# Binding the M70–D87 face of a DUF2383 protein

## The target and its site

The target is a DUF2383 domain-containing protein from Bacillota, a family whose name marks it as a domain of unknown function. The binder is a 78-residue minibinder that meets the target mainly through its first two helices.

Target sequence: MNEDTRLLLKECDAGTKMAVDTIDQVLPSIHSSDFKNGLKKYRDAHVSFGDKLHALLSDGDEAAGDIGIMAKASARLMTGFRLMLDDSDKKIASMLTDGCNMGIKSIEKYLNQYTKASKEARKTAENIVRLEENMMEDLRPYL

Starting binder sequence: DRAEILARLEDWFPKMRELARIGGEDAYRRLRQELRDVPEEVAELLEDEDASAEALREVFERGKRIIDRALEEARRRA

Co-folded model of the target and the binder:
């Protein structure tokens, strides 16, 4: 596995793990059943991509990627703080939309940076971008 | 360092819960309104590589003053 492939896959893996953690943190506060059920599907989709990323990293004899303990703790604190200030479905949809945009921006940046990543790794990253785009579209009715 | 400043949010949560308990819905709603921009101010500073830890500390000190003042007012009226 070349270095660009490894770095791209590790960054995508960290992103999907953070997305799952954020979704898990906000789910209990959601009031609309349709919103909650739709978000569970996106949670499951992120888990599935995480499993694929882990498999790709393991096949290359690379350790699975992980987000830093401090970055994860900081993200949890900020999400918790935002929820204490406003836990309405509208605010949660706004927070999740911002997360999707940030995720897309990060992955596109990595795709531009890791130009020698394998076709399979690059396609996986592009599919995650599509997942985030679809999630943003489904969040719009709740904004 | 920025990580230590962010950890200070853990000190805020018990104070905000206490305000909700003793100050009631109106006081807590006012506190949430006064703090509403703080998450985005923090996020902007964390994204800015040139921003200093002092700038982040100043945002946190302002938030702390808002919380402490709200608690003092609620305790005085209790």
């Amino acid at each position: 596995m070349n270095e660009d492939t490894r770095l791209l896959l590790k960054e995508c893996d960290a992103g999907t793990k953070m997305a799952v953690d954020t979704i898990d943190q906000v789910l209990p506060s959601i009031h609309s059943s349709d919103f909650k059920n739709g978000l569970k599907k996106y949670r499951d989709a992120h888990v599935s991509f995480g499993d694929k990323l882990h498999a790709l990293l393991s096949d290359g004899d690379e350790a699975a990627g992980d987000i830093g303990i401090m970055a994860k703790a900081s993200a949890r604190l900020m999400t918790g703080f935002r929820l204490m200030l406003d836990d309405s479905d509208k605010k949660i949809a706004s927070m999740l939309t911002d997360g999707c945009n940030m995720g897309i921006k990060s992955i596109e940046k990595y795709l531009n940076q890791y130009t020698k990543a394998s076709k399979e790794a690059r396609k996986t990253a592009e599919n995650i971008v599509r997942l985030e785009e679809n999630m943003m579209e489904d969040l719009r009715p709740y904004l | 360092d920025r990580a230590e400043i962010l950890a200070r949010l853990e000190d805020w949560f018990p104070k905000m819960r206490e305000l909700a308990r003793i100050g009631g819905e109106d006081a807590y709603r006012r506190l949430r309104q006064e703090l509403r921009d703080v998450p985005e101010e923090v996020a902007e500073l964390l994204e800015d590589e040139d921003a200093s830890a002092e700038a982040l500390r100043e945002v946190f000190e302002r938030g702390k003053r808002i919380i402490d003042r709200a608690l003092e007012e609620a305790r005085r009226r209790a």

The site runs along target helices from M70 to L85 and into a loop holding D86 and D87. It is largely greasy, with M70, L77, M78, F81, M84 and L85 as its bulk, but R76 and R82 add positive charge and D86 and D87 add negative charge. A73, S74 and G80 are small. Structures and binding outcomes alike are computed here, and none of them is an experimental finding.

In the starting binder, helix 1 set L9, W12, F13 and M16 against L77, F81 and M84. Helix 2 brought V38, P39 and V42 to F81 and its neighbors, while E40 formed a salt bridge with the target's R82. Each design below changed the parent sequence, meaning the best binder found up to that point.

## Both binder helices across the site

The first design carried L6F, P39S, A43I and F60H. On helix 1, L6 had only grazed S74, L77 and M78. On helix 2, P39 lay against F81, R82 and L85, and A43 made slight contact with R82. F60, on helix 3, had no lasting contact with the target.

Relative to the starting binder, predicted binding improved, and all four edits were carried forward. The binder shifted on the target. F6 now covered M70, A73, S74 and L77, and I43 reached M78, F81, R82 and L85, while S39 kept only L85. E10 gained a salt bridge with R76, though Y28 lost its hydrogen bond to the backbone of M84. The larger greasy side chains at 6 and 43 probably helped on so greasy a surface, but the four edits were not tested apart.

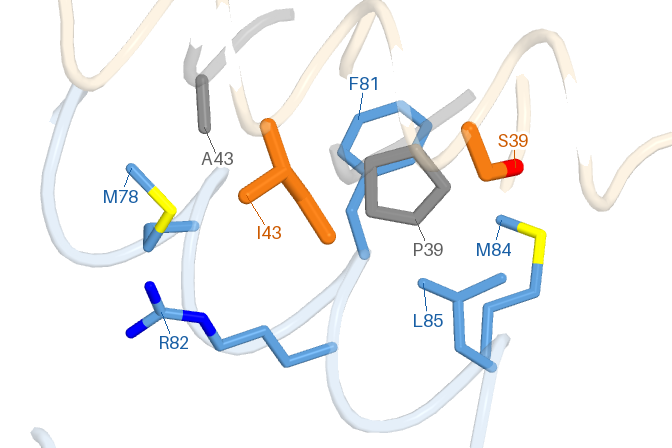
Close-up of P39S and A43I, with the old side chains in gray, the new ones in orange and target residues M78, F81, R82, M84 and L85 in blue. Only one of the repeated predictions is pictured each time, with dashes for its possible hydrogen bonds; the text goes by what most predictions agree on, which may be fewer bonds.

## Helix 2 beside M84 and L85

The next design paired R32K with V42T. R32's side chain had formed a hydrogen bond to the backbone of M84 and also lay against that residue. V42 touched F81.

Should R32K and V42T be made together, the model expected recognition of the target to deteriorate. K32 still rested on M84 but lost the hydrogen bond, and T42 kept its contact with F81. The lost bond may explain the result, although T42 also put a polar group beside an aromatic ring. The parent sequence stayed as it was.

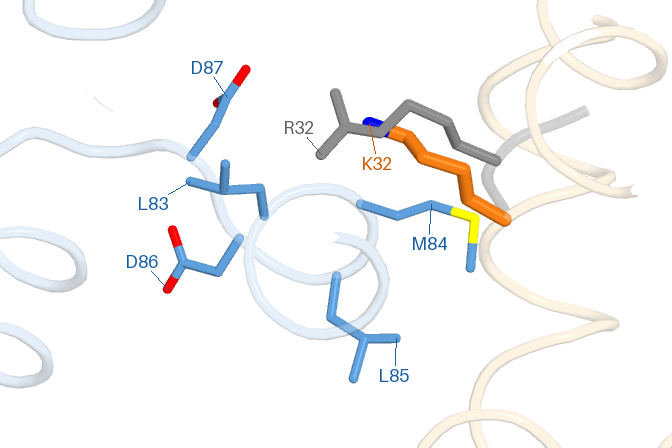
Close-up of R32K beside target residues L83, M84, L85, D86 and D87.

Another design combined E10P, S39A, I43V and E47A. E10 held its salt bridge with R76 and touched L77. S39 sat on L85, and I43 spanned M78, F81, R82 and L85. E47 rested on M78 and formed a salt bridge with R82.

Were the binder to take on these four edits, the predicted result would be a loss of binding. P10 kept L77 and A39 kept L85, but V43 held only R82 and A47 only brushed M78. L46 did gain a hydrogen bond from its own backbone to S74. The likeliest cause was the loss of both salt bridges, with the shorter V43 perhaps adding to it. None of the edits was kept.

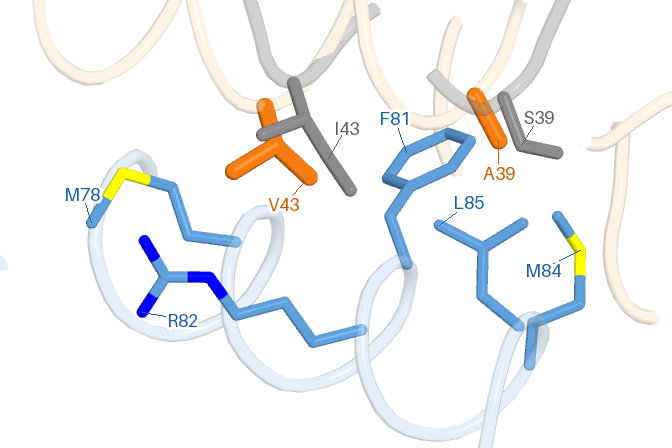
Close-up of S39A and I43V near target residues M78, F81, R82, M84 and L85.

## Position 6 and the M70–L77 stretch

The design with F6W and V42T returned to the residue lying over M70, A73, S74 and L77. V42 again began in contact with F81.

Entry for F6W with V42T: relative to the parent sequence, predicted binding deteriorated by a large margin. W6 kept M70, S74 and L77 but lost A73, and T42 stayed on F81. Elsewhere, R36 lost its contact with L85. Tryptophan may simply have been too large for a spot that suited phenylalanine, though V42T was present too. Phenylalanine remained at position 6.

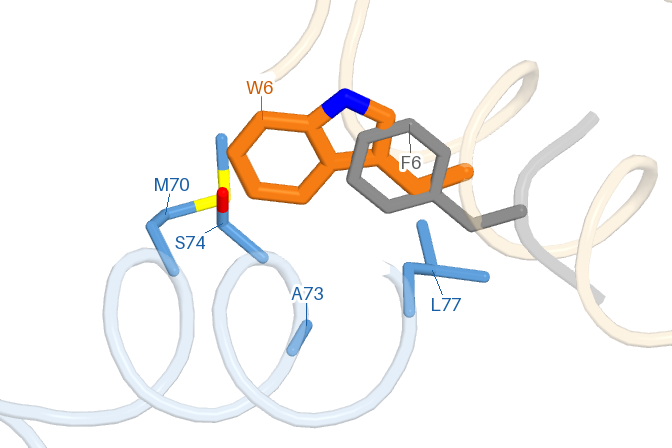
Close-up of F6W against target residues M70, A73, S74 and L77.

A further design made F6Y, E10Q, I43A and E47H. The old residues were F6 over its four-residue patch, E10 paired with R76, I43 spread from M78 to L85, and E47 paired with R82.

Should these edits be made, recognition of the target was predicted to deteriorate badly. Y6 kept all four of F6's contacts, so contacts alone did not count against it. Q10 still touched L77 and H47 still touched M78, but both salt bridges were gone, and A43 was left with a faint touch on M78. Lost charge pairing and lost greasy surface are the likely reasons, and the parent sequence stood.

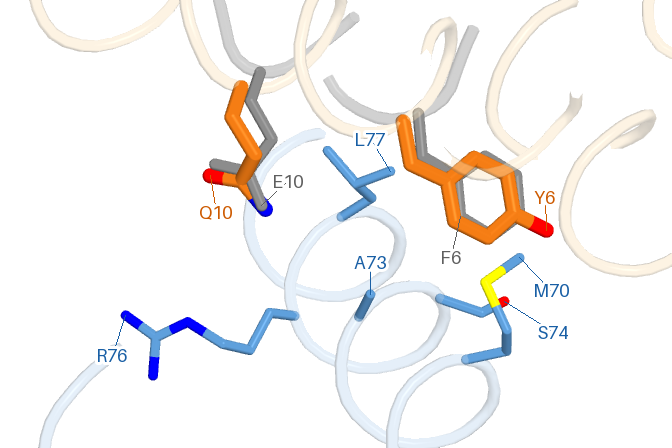
Close-up of F6Y and E10Q with target residues M70, A73, S74, R76 and L77.

## L9, R36 and the greasy ridge

The next design changed L9Q and R36Q. L9 lay against L77 and F81. R36 touched L85, and its side chain formed a hydrogen bond to that residue's backbone.

Were the binder to take on L9Q and R36Q, the model foresaw a severe loss of binding. It also found no placement it could trust, so there were no new contacts to read. A polar glutamine facing L77 and F81 is a plausible cause, but the loss of R36's charge cannot be separated from it. Both original residues were retained.

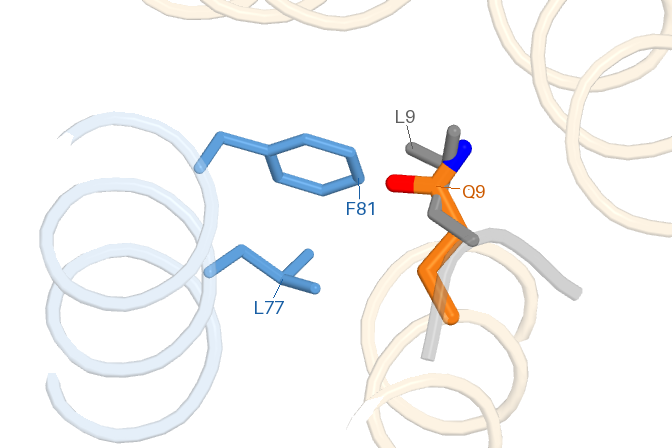
Close-up of L9Q near target residues L77 and F81.

Then came L9M, E10G, R36K and L46E. L9, E10 and R36 had the roles already described, while L46 sat against L77 and M78.

Entry for this four-part edit: predicted binding was far weaker than the parent sequence's. Again the binder's position was too uncertain to interpret. L46E probably hurt by placing a charge against greasy residues, and E10G removed the partner of R76, but the edits came as a set. The parent sequence was unchanged.

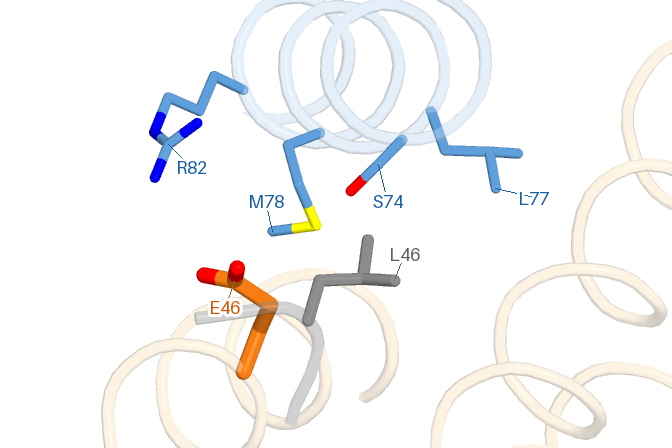
Close-up of L46E with target residues S74, L77, M78 and R82.

## M84 and its neighbors

This design joined M16A to R32F. M16 touched M84 from helix 1, while R32 held the same residue from helix 2 by contact and by a hydrogen bond to its backbone.

Should M16A and R32F be made, recognition was expected to deteriorate sharply. No dependable arrangement emerged. Phenylalanine cannot replace arginine's charge or its side-chain hydrogen bond, which may account for the drop, though M16A was a second suspect. Neither edit was adopted.

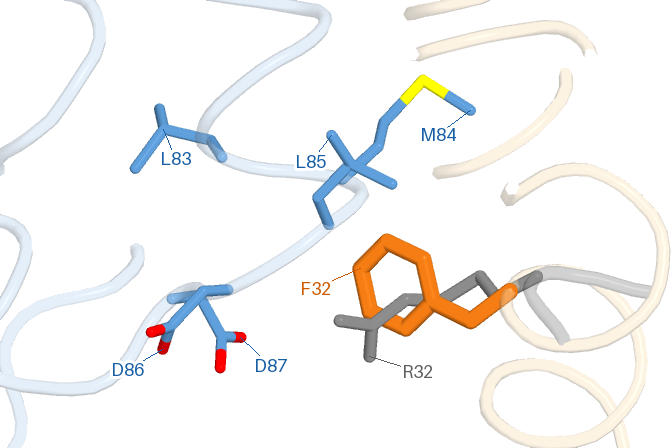
Close-up of R32F beside target residues L83, M84, L85, D86 and D87.

## Helix 2 over S74, M78 and R82

The next design made R2D, R36I, L46F and E47I. R2 had only a glancing contact with M70. R36 was bound to L85, L46 to L77 and M78, and E47 to M78 and R82.

Were the binder to take on these edits, the predicted result would be a large loss of binding. Yet D2 now rested on M70, and F46 added S74 to its contacts. I36 kept L85 without the hydrogen bond, and I47 lost the salt bridge and most of its hold on M78. Exchanging two charged residues for greasy ones probably cost more than the added contacts returned. The parent sequence carried on.

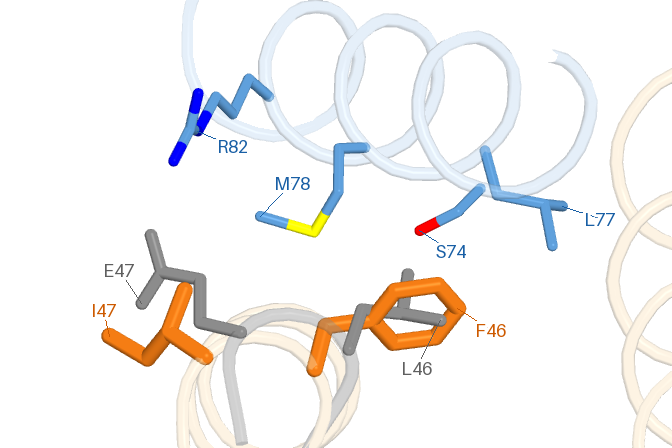
Close-up of L46F and E47I with target residues S74, L77, M78 and R82.

Another design held E10R, E40Q, L46M and E47H. E10 and E47 supplied the salt bridges to R76 and R82, E40 rested on L85, and L46 touched L77 and M78.

Entry for these edits: relative to the parent sequence, predicted binding deteriorated. Q40 and M46 kept their predecessors' contacts, R10 kept L77, and H47 kept M78. Both salt bridges disappeared, and F6 let go of M70, A73 and S74. An arginine facing the target's R76 sets like charges together, a likely part of the cost. The four edits were dropped.

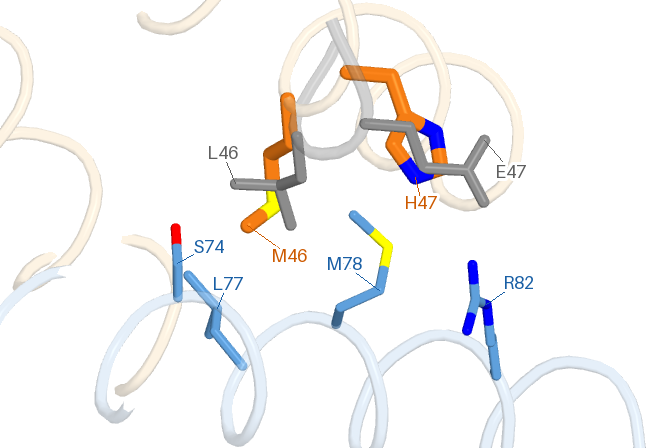
Close-up of L46M and E47H near target residues S74, L77, M78 and R82.

## The aromatic contact at F13

A design with F6L, F13Y, I43A and L46D followed. F13 lay on G80, F81 and M84. F6, I43 and L46 covered the greasy stretches on either side.

Should all four edits be made, recognition of the target was predicted to worsen greatly. The model could not place the binder reliably. The set removed greasy surface at 6 and 43 and put a negative charge at 46, which together offer a likely explanation. F13Y's own share is unknown. The parent sequence did not change.

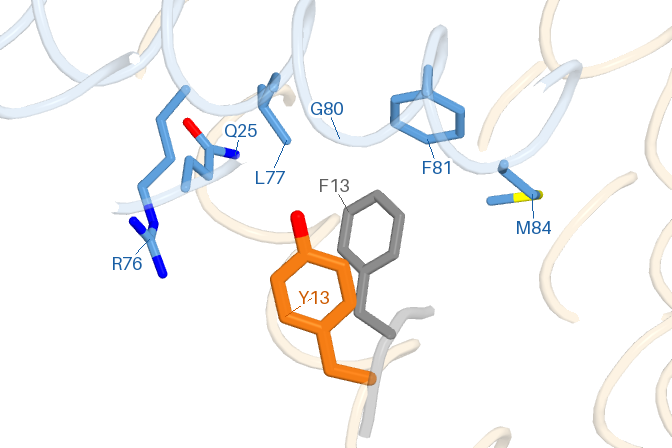
Close-up of F13Y laid onto the earlier design's pose, with target residues Q25, R76, L77, G80, F81 and M84.

## M16 and the third helix

Here M16A returned, this time with L56Y. M16 still touched M84, while L56, on helix 3, had no lasting contact with the target.

Were the binder to take on M16A and L56Y, the predicted result would be an improvement in binding. Both edits entered the parent sequence. A16 kept only a trace of contact with M84, and Y56 remained clear of the target. R2 gained M70, and L46 gained S74. The contacts do not say which edit helped. Still, M16A's presence here suggests that R32F did much of the damage in the earlier pairing.

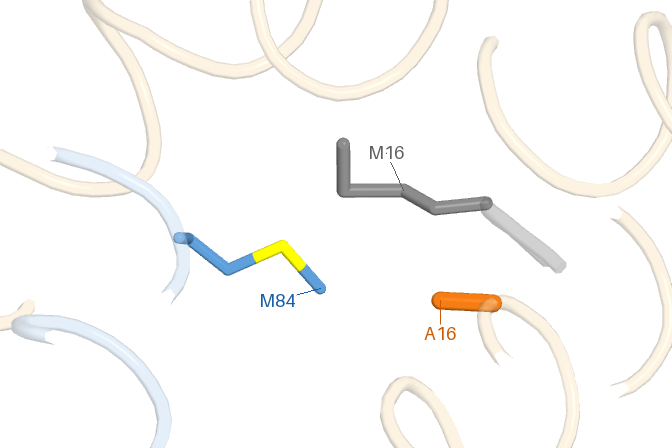
Close-up of M16A beside target residue M84.

## Y28 and R36 near the loop

The next design changed Y28I and R36Q. Y28 had a slight contact with D87, and R36 touched L85.

Entry for Y28I with R36Q: predicted binding deteriorated relative to the parent sequence. I28 lost the target altogether, while Q36 kept L85. R2 came away from M70, and R32 lost both its contact with M84 and its hydrogen bond to that residue's backbone. The fading of R32's hold is the likeliest link to the outcome, but either edit could have caused it. Y28 and R36 stayed.

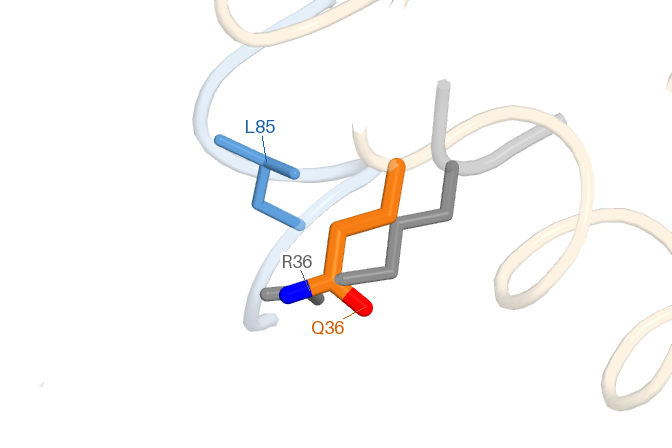
Close-up of R36Q with target residue L85.

## The greasy core of helix 1

This design made F6Y, L9F, F13Y and L46T. F6 covered M70, A73, S74 and L77. L9 touched L77 and F81, F13 lay on G80, F81 and M84, and L46 reached S74, L77 and M78.

Should these edits be made, the model expected recognition to deteriorate drastically. It offered no firm position for the binder. Three of the four edits added a hydroxyl group to a greasy contact, which may have weakened the core, though L9F cannot be cleared. All four original residues were kept.

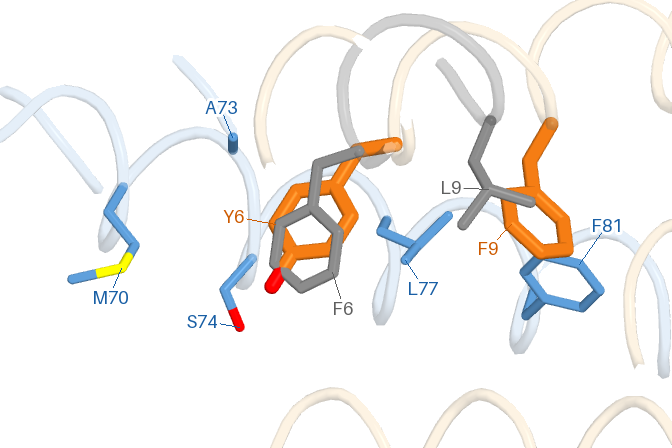
Close-up of F6Y and L9F with target residues M70, A73, S74, L77 and F81.

## W12 and residues away from the site

The following design carried W12L, L19V, R29Q and A53V. W12 rested on F81. The other three positions had no lasting contact with the target.

Were the binder to take on this set, the predicted result would be an improvement in binding, so all four edits joined the parent sequence. L12 only skimmed F81, and the other replacements stayed off the target. R32's side chain gained a hydrogen bond to the backbone of L83, and S39 gained contact with F81. Those gains may have offset the smaller side chain at 12, but no single edit can be credited.

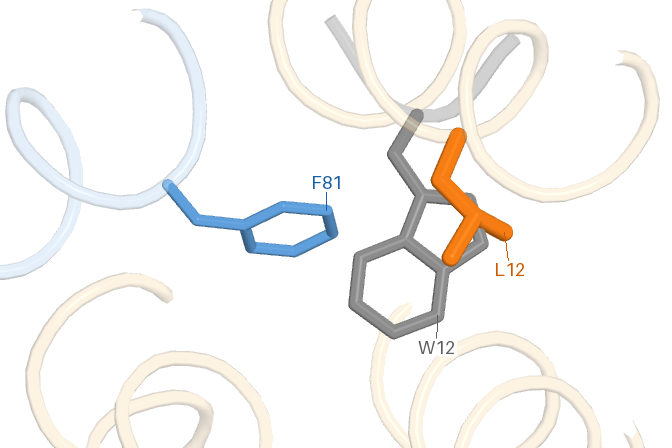
Close-up of W12L near target residue F81.

## The outer edges of both helices

Next came A3I, F6V, S39E and E47R. A3 made light contact with M70, and F6 held its usual patch. S39 touched F81 and L85, and E47 formed its salt bridge with R82.

Entry for these four edits: predicted binding fell far below that of the parent sequence. There was no trustworthy placement to examine. E47R replaced an attraction to R82 with like charges, a likely contributor, while F6V removed an aromatic ring and S39E brought charge toward greasy residues. The parent sequence remained in place.

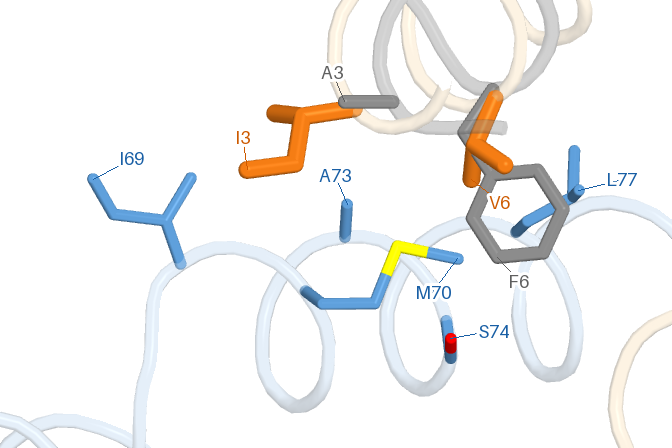
Close-up of A3I and F6V with target residues I69, M70, A73, S74 and L77.

## Positions 12 and 46 together

This design restored tryptophan with L12W and added L35I, E40D and L46D. L12 skimmed F81, L35 lay on M84, E40 on L85, and L46 on S74, L77 and M78.

Should these edits be made, recognition of the target was predicted to deteriorate by a wide margin. W12 regained F81 and D40 kept L85, but I35 nearly lost M84, and D46 held only M78. F6 also lost M70 and A73. A charged aspartate in place of greasy L46 is the likeliest cause, though it was not tested alone. None of the edits was taken up.

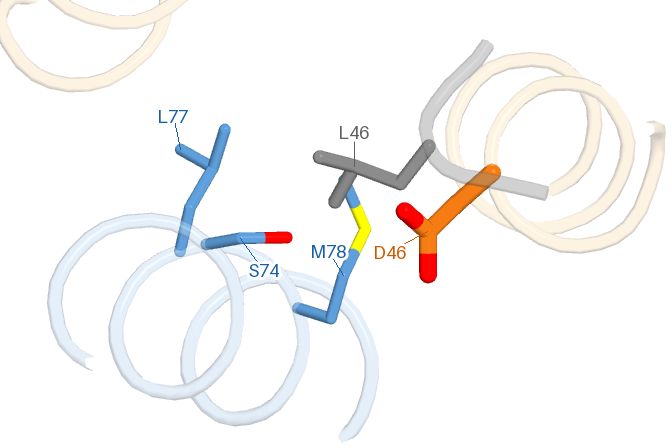
Close-up of L46D with target residues S74, L77 and M78.

## The final binder

The best predicted binder was therefore the W12L, L19V, R29Q and A53V design, which also carried the edits kept from the two earlier improvements. Its predicted binding was far better than the starting binder's.

Final binder sequence: DRAEIFARLEDLFPKAREVARIGGEDAYQRLRQELRDVSEEVIELLEDEDASVEAYREVHERGKRIIDRALEEARRRA

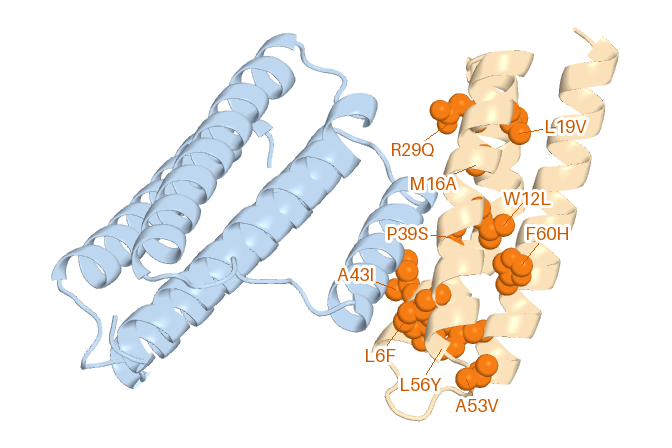
The whole final complex, with the target in pale blue, the binder in pale orange and the side chains that differ from the start shown as orange spheres.

## What this target wants from a binder

The predictions favor a greasy core framed by charge. On helix 1, phenylalanine at 6 covers M70, A73, S74 and L77, and every replacement tried there sat in a design that lost ground. Leucine at 9 and phenylalanine at 13 continue that surface along L77, G80, F81 and M84. On helix 2, I43 and L46 cover M78 and its neighbors. Position 46 calls for a greasy side chain, and leucine is the safest choice, since even methionine and phenylalanine appeared only in weaker designs.

Around this core, the model favors negative charge facing the target's arginines, with E10 toward R76 and E47 toward R82. Arginine suits position 32, where it bonds to the backbone of L83 and M84 and pairs with D87. Arginine at 36, beside L85, also looks worth keeping.

What to avoid follows from this: polar or charged residues in the core, positive charge facing R76 or R82, and the loss of R32. Bulk is not always useful, since the designs that shrank M16 and W12 were predicted to improve. Most edits were tested in groups, so these preferences are stronger as a pattern than as verdicts on single residues.